The target is a DUF29 domain-containing protein from Pleurocapsa sp. CCALA 161.

Target sequence: MEELLELEQCLLTSDIEKAIEITQELIEMSKADILRKIESYLKILLIHLIKQKVENRSTKSGNYSIKESSEQIKKINKRRKASGWYASEEELEEMCASVFGSAIGKASLEIFEGTLSESEIEEKINRKELIAQAIALMEN

Starting minibinder: QSEYEREAEAALKELEKENPKAYKGLKLYFNVVAEVDDDYLANMHFDVLRGAALRTVEEARAQ

The predicted pose of the binder on its target:
Amino acid sequence: MEELLELEQCLLTSDIEKAIEITQELIEMSKADILRKIESYLKILLIHLIKQKVENRSTKSGNYSIKESSEQIKKINKRRKASGWYASEEELEEMCASVFGSAIGKASLEIFEGTLSESEIEEKINRKELIAQAIALMEN
Amino acid sequence: QSEYEREAEAALKELEKENPKAYKGLKLYFNVVAEVDDDYLANMHFDVLRGAALRTVEEARAQ
């Protein structure tokens, strides 16, 4: 609201450079919200990839979660007017890395009814391999 | 094209007739907003732009 009042004043006084600056700041806030949603789905995706790897099996519910989260990420990440994506492949990899510890934590509560520690799970997986797997699921 | 965008564009056409200098600035801003992916955000900005353009037209006509 206050930003829109300031925007109006800039437009009325022909301070177009400031008006564009205000709009860019609001665009960045909107972009941050989109990236936060992507990050949430990436965490879900990683949780299920970790579970699948450690339990050495696939389940219907796990496969659905992997499919649903990867499809939602692709949908949210696609720009509508500008070409391209909100987050690049490299940025998606960085986001995966940033939430990986949290994903292990959540997975540790669920794998074999919570009997494995985070350290034990970490020993059974390869972070780079699982992140690459997650990225590959979003490329199609 | 949203109704907000169409209305802002129409206001700019009136402004072009009355104050071409102000039109150039506001048209530049219009083009920036037209590329915004967030429809809700873009429409809010088009509405503000429409109001500013119409007020500027009124000021020009009062002179």

Every structure here is modelled and every statement about binding is a prediction from those models, not a measurement.

## Trial 1

What happens when the starting binder, the first template, takes L to T at position 26, H to Y at 45 and V to W at 48?

Result: Predicted binding is greatly reduced. The original side chains rest on target L4, L7, E8, L11 and T23, and the variant has no reliable pose. Crowding by the larger rings is possible, but no substitution is isolated.

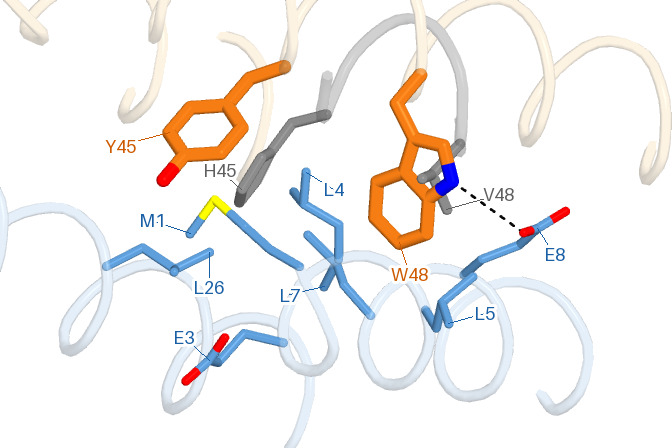
Binder W48 and Y45 near target L4, L7, E8 and L26, with old side chains gray, new ones orange and target residues blue. Here and below, any dashes link polar atoms that lie close in one sampled model; some don't hold up in repeat predictions, and the text doesn't count them.

## Trial 2

What does D to E at position 39 do?

Result: Predicted binding is unchanged, and the template stays. The longer acid lies against target R80 without the former salt bridge. The binder's backbone gains hydrogen bonds to R80 and loses one to target K81.

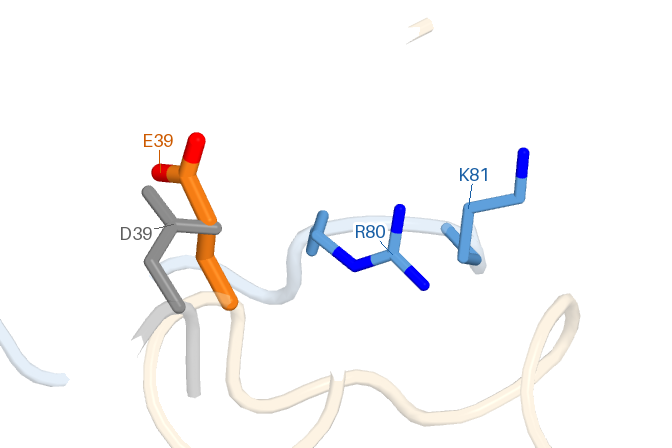
D to E at position 39, with target R80 and K81.

## Trial 3

How does L to A at position 41 fare?

Result: Predicted affinity decreases sharply. Leucine nestles against target L26 and I27, whereas alanine only grazes I27. Binder V36 and D37 also lose hydrogen bonds to target K81 and A82, suggesting that leucine helps seat the neighbouring loop.

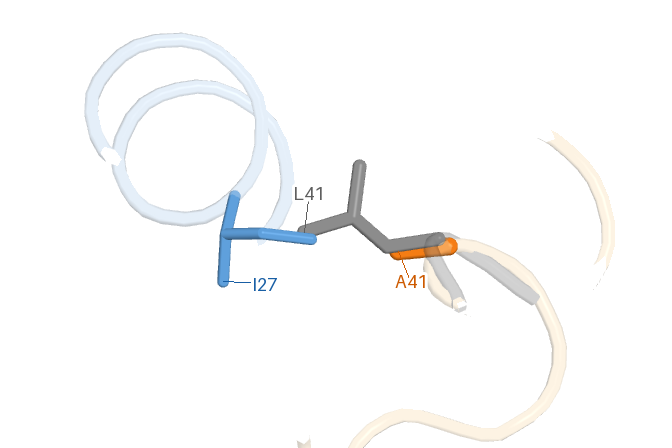
L to A at position 41 beside target I27, with the old binder overlaid on the new pose.

## Trial 4

What follows from R to P at position 55?

Result: The predicted effect is strongly negative, with no dependable pose. Arginine forms a salt bridge with target E8 and leans on L12. Proline has neither its charge nor its reach, and may distort the binder's third helix.

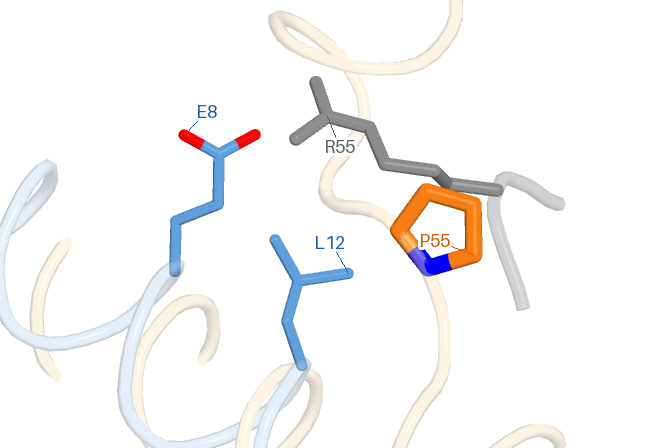
R to P at position 55, overlaid on the template's pose, with target E8 and L12.

## Trial 5

What about D to H at position 38?

Result: The variant is a much poorer predicted binder. This loop aspartate hydrogen-bonds to target S30, and a bulkier ring may not fit there, though the pose is too uncertain to tell.

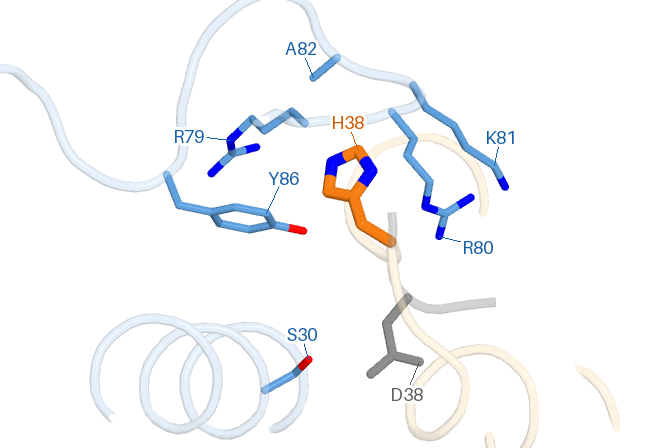
D to H at position 38, overlaid on the template's pose, near target S30, R79 and Y86.

## Trial 6

How does the binder respond to H to L at position 45?

Result: Predicted binding is improved, and this becomes the template. Histidine, in the third helix, contacts target L7 and T23 and hydrogen-bonds to the latter. Leucine only brushes target L4, L7, T23 and L26, and some nearby packing is lost, so contacts do not explain the gain. Leucine may be easier to bury in this largely hydrophobic patch.

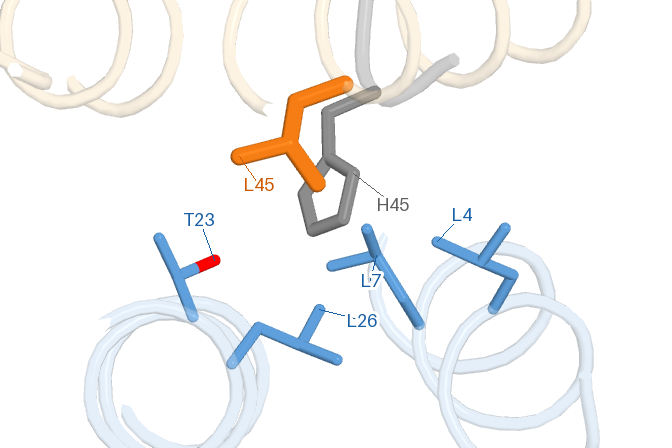
H to L at position 45, among target L4, L7, T23 and L26.

## Trial 7

What comes of L to K at position 28?

Result: Predicted affinity is about the same, so the template stands. Leucine, in the second helix, sits against target I16, while lysine lightly touches I16 and I20. That packing appears to matter little.

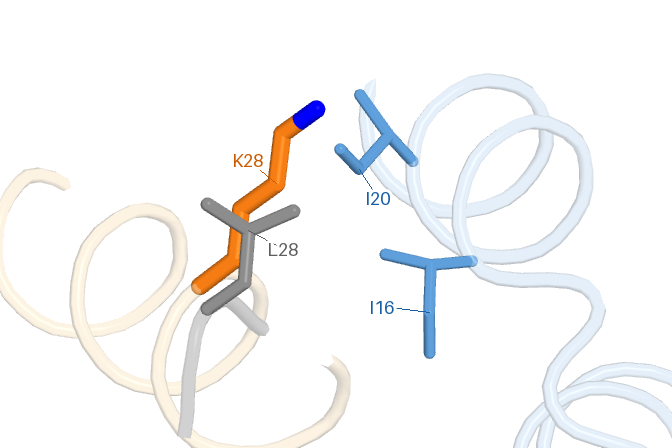
L to K at position 28, with target I16 and I20.

## Trial 8

What do D to G at position 37, L to T at 41 and L to Y at 49 do together?

Result: The variant is expected to be a far weaker binder and has no trustworthy pose. Glycine removes the side chain that bonds to target R79 through A82, threonine offers target L26 and I27 less hydrophobic surface, and tyrosine adds bulk near target L11. Any could contribute.

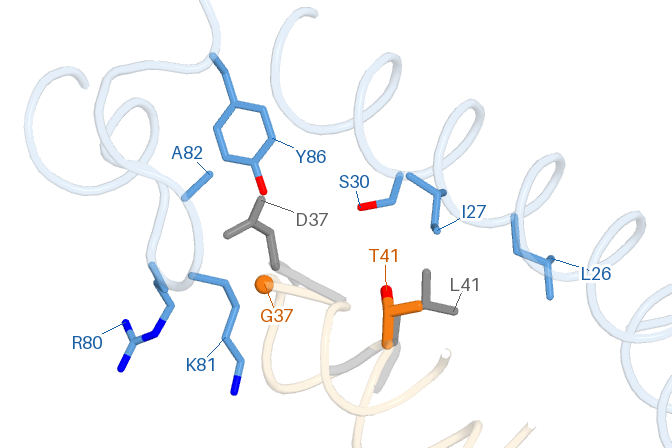
Binder G37 and T41, overlaid on the template's pose, near target L26, I27 and R80 to A82.

## Trial 9

What is the effect of L to Q at position 26?

Result: Predicted affinity decreases steeply, and no pose is well supported. Binder L26 meets target L11 from the second helix. A polar amide probably suits this hydrophobic contact poorly.

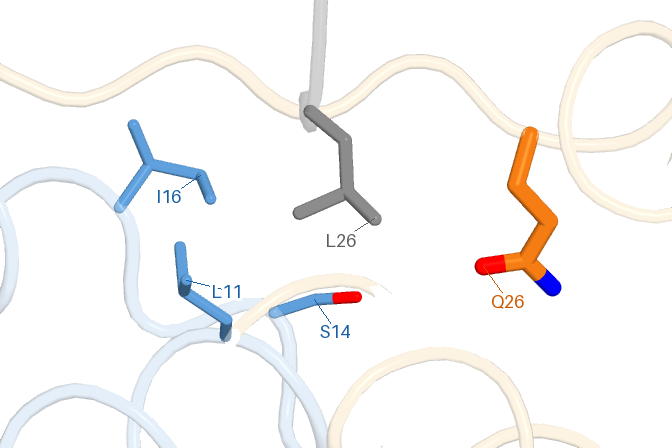
L to Q at position 26, overlaid on the template's pose, with target L11, S14 and I16.

## Trial 10

Where does D to P at position 39 lead?

Result: The predicted effect is neutral, and the template is kept. Proline gives up the salt bridge but still touches target R80, while binder M44 regains target L4. Helix starts often tolerate proline, which may apply here.

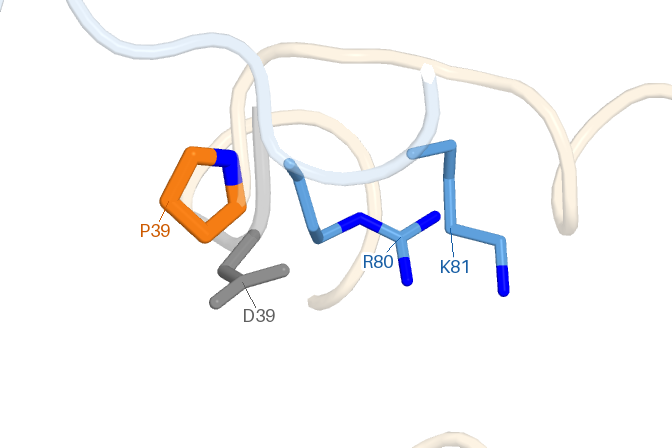
D to P at position 39, with target R80 and K81.

## Trial 11

How do L to T at position 26, V to I at 36 and D to E at 39 combine?

Result: Predicted binding is severely reduced, leaving the pose unresolved. The original residues contact target L11, I27 and R80, respectively. Glutamate was neutral on the earlier template, so suspicion falls on the other two, especially another polar residue at 26.

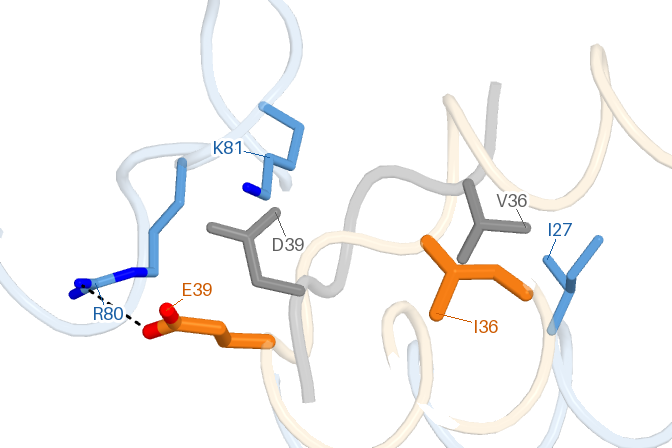
Binder I36 and E39, with target I27, R80 and K81.

## Trial 12

What happens with Y to W at position 29, D to Q at 39 and L to V at 41?

Result: This is a poorer predicted binder. Tryptophan keeps tyrosine's contacts with target L7, L11, A19 and T23 and adds I20. Glutamine trades the salt bridge to target R80 for a hydrogen bond. Valine misses target I27 and only skims L26 and S30, a plausible but unisolated cause.

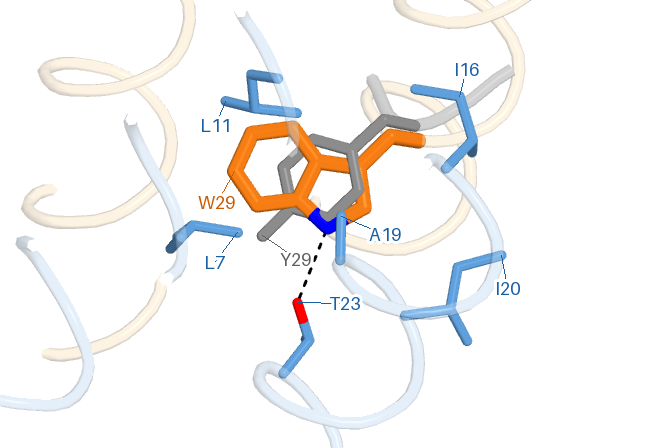
Y to W at position 29, among target L7, L11, A19, I20 and T23.

## Trial 13

What do N to D at position 19, L to K at 28 and D to P at 39 yield?

Result: Predicted affinity increases, and all three enter the template. Loop position 19 has no lasting target contact before or after. Lysine keeps contact with target I16, and proline with R80, though without the salt bridge. The backbones of binder V33, A34 and D37 gain hydrogen bonds to R80, which may explain the improvement. Lysine and proline were each neutral alone and D19 is untested alone, so credit stays with the combination.

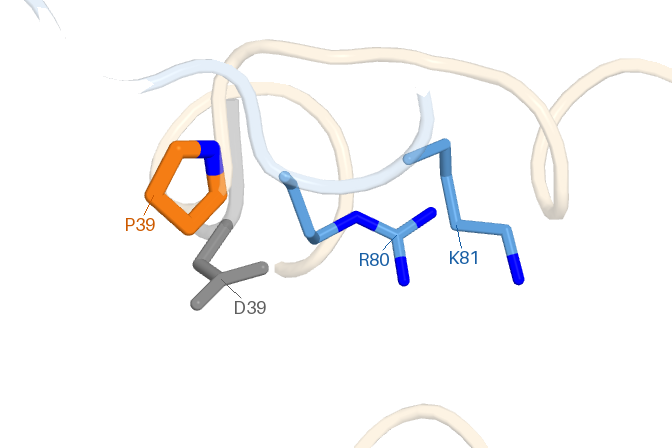
D to P at position 39, beside target R80 and K81.

## Trial 14

What does D to S at position 37 change?

Result: Predicted binding is reduced. Serine retains contact with target R79 and the backbone bond to R80, but loses aspartate's hydrogen bonds to the backbone of K81 and A82. A new contact with target Y86 and a salt bridge from binder E5 to R80 apparently do not compensate.

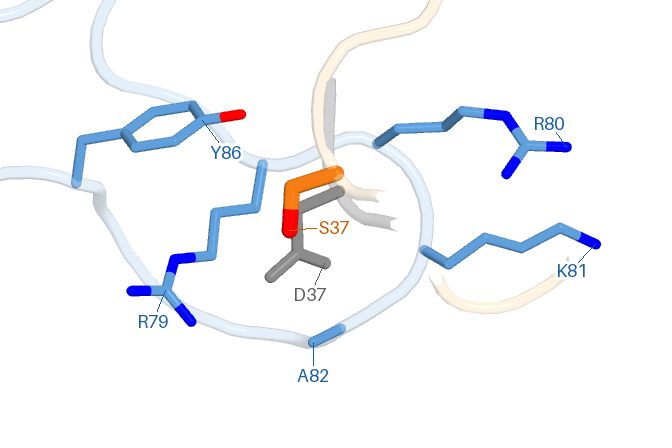
D to S at position 37, with target R79 to A82 and Y86.

## Trial 15

How do K to L at position 28, L to V at 41 and F to M at 46 fare?

Result: The predicted effect is negative. Position 28 loses target I16, position 46 loses its faint touch on target R80, and valine slips from target L26 and I27 to graze S30. Three backbone hydrogen bonds to R80 disappear, although binder D37 gains bonds to R79 and R80. The causes cannot be separated.

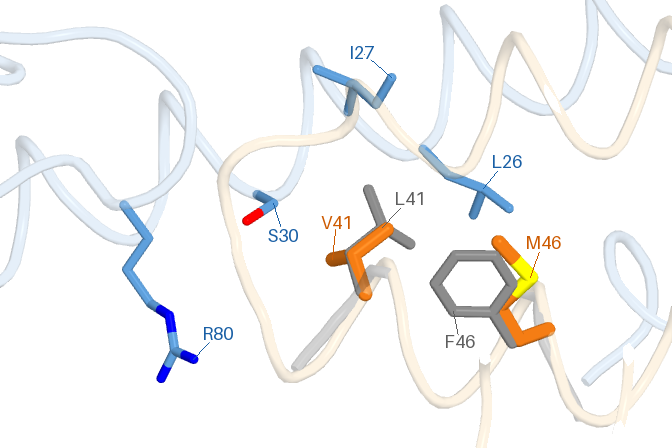
Binder V41 and M46, with target L26, I27, S30 and R80.

## Trial 16

What follows from L to I at position 41, G to A at 51 and A to S at 62?

Result: A weaker binder is expected. Isoleucine rests on target S30 instead of L26 and I27, and two backbone hydrogen bonds to target R80 vanish. A51 just reaches target E8, and position 62 remains without steady contact. Leucine's shape may matter at 41, though isoleucine is not tested alone.

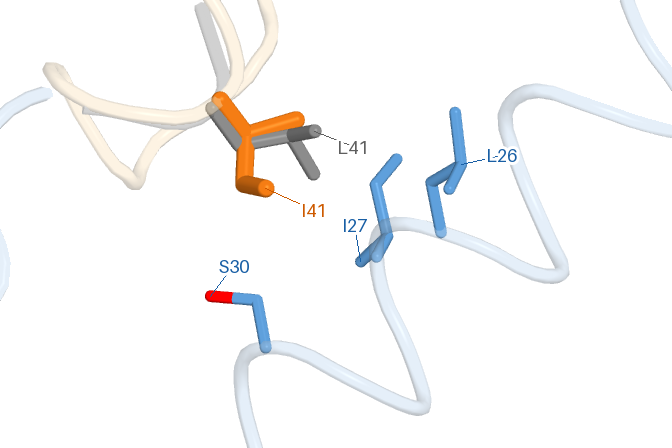
L to I at position 41, with target L26, I27 and S30.

## Trial 17

What about L to F at position 41, A to Y at 52 and R to Y at 55?

Result: Predicted affinity decreases greatly, with no credible pose. Alanine fits against target L11 and L12, arginine pairs with target E8, and leucine covers target L26 and I27. The three rings may crowd these sites, and the charge pair is removed, but individual effects are unknown.

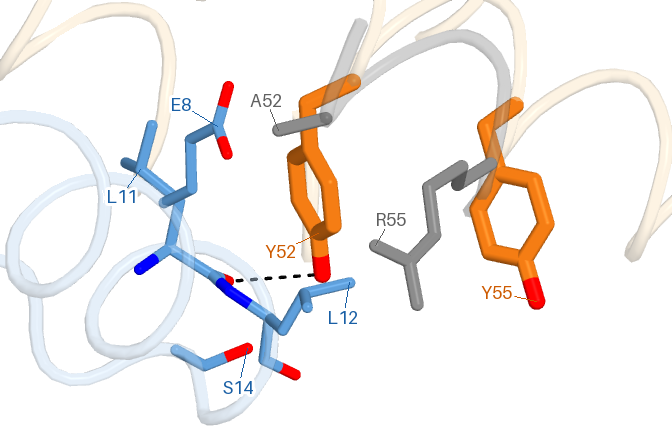
Binder Y52 and Y55, near target E8, L11, L12 and S14.

## What the target wants

The best design comes from trial 13. It carries D19, K28, P39 and L45, and is a far better predicted binder than the start.

Final sequence: QSEYEREAEAALKELEKEDPKAYKGLKKYFNVVAEVDDPYLANMLFDVLRGAALRTVEEARAQ

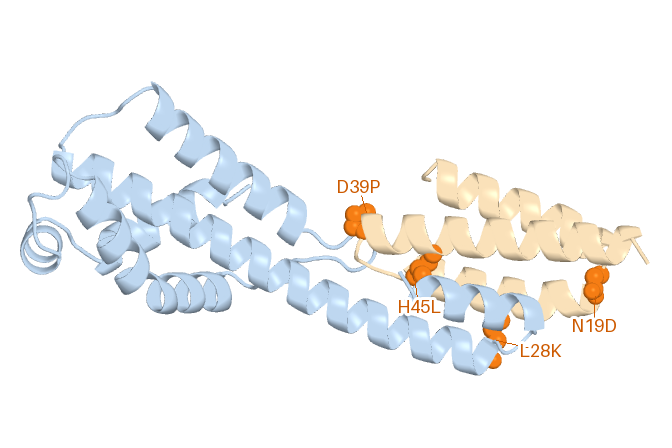
The final complex, with the target pale blue, the binder pale orange and side chains that differ from the start as orange spheres.

Against the target's helices, the predictions favor binder leucines at 26, facing target L11, and at 41, facing target L26 and I27. They also prefer leucine to histidine at 45. Binder Y29, V32, V36, M44, V48 and A52 complete this mostly hydrophobic face, though none is tested alone.

The favored polar contacts are binder D37 with the backbone of target K81 and A82, binder D38 with target S30, and binder R55 with target E8. The binder's backbone holds target R80, so position 39 seems not to need a charge, and position 28 accepts lysine or leucine.

The predictions argue against a polar residue at 26, serine at 37, histidine at 38, proline at 55 and shrinking L41. More tentatively, they disfavor other replacements at 41 and several large rings added to the third helix at once.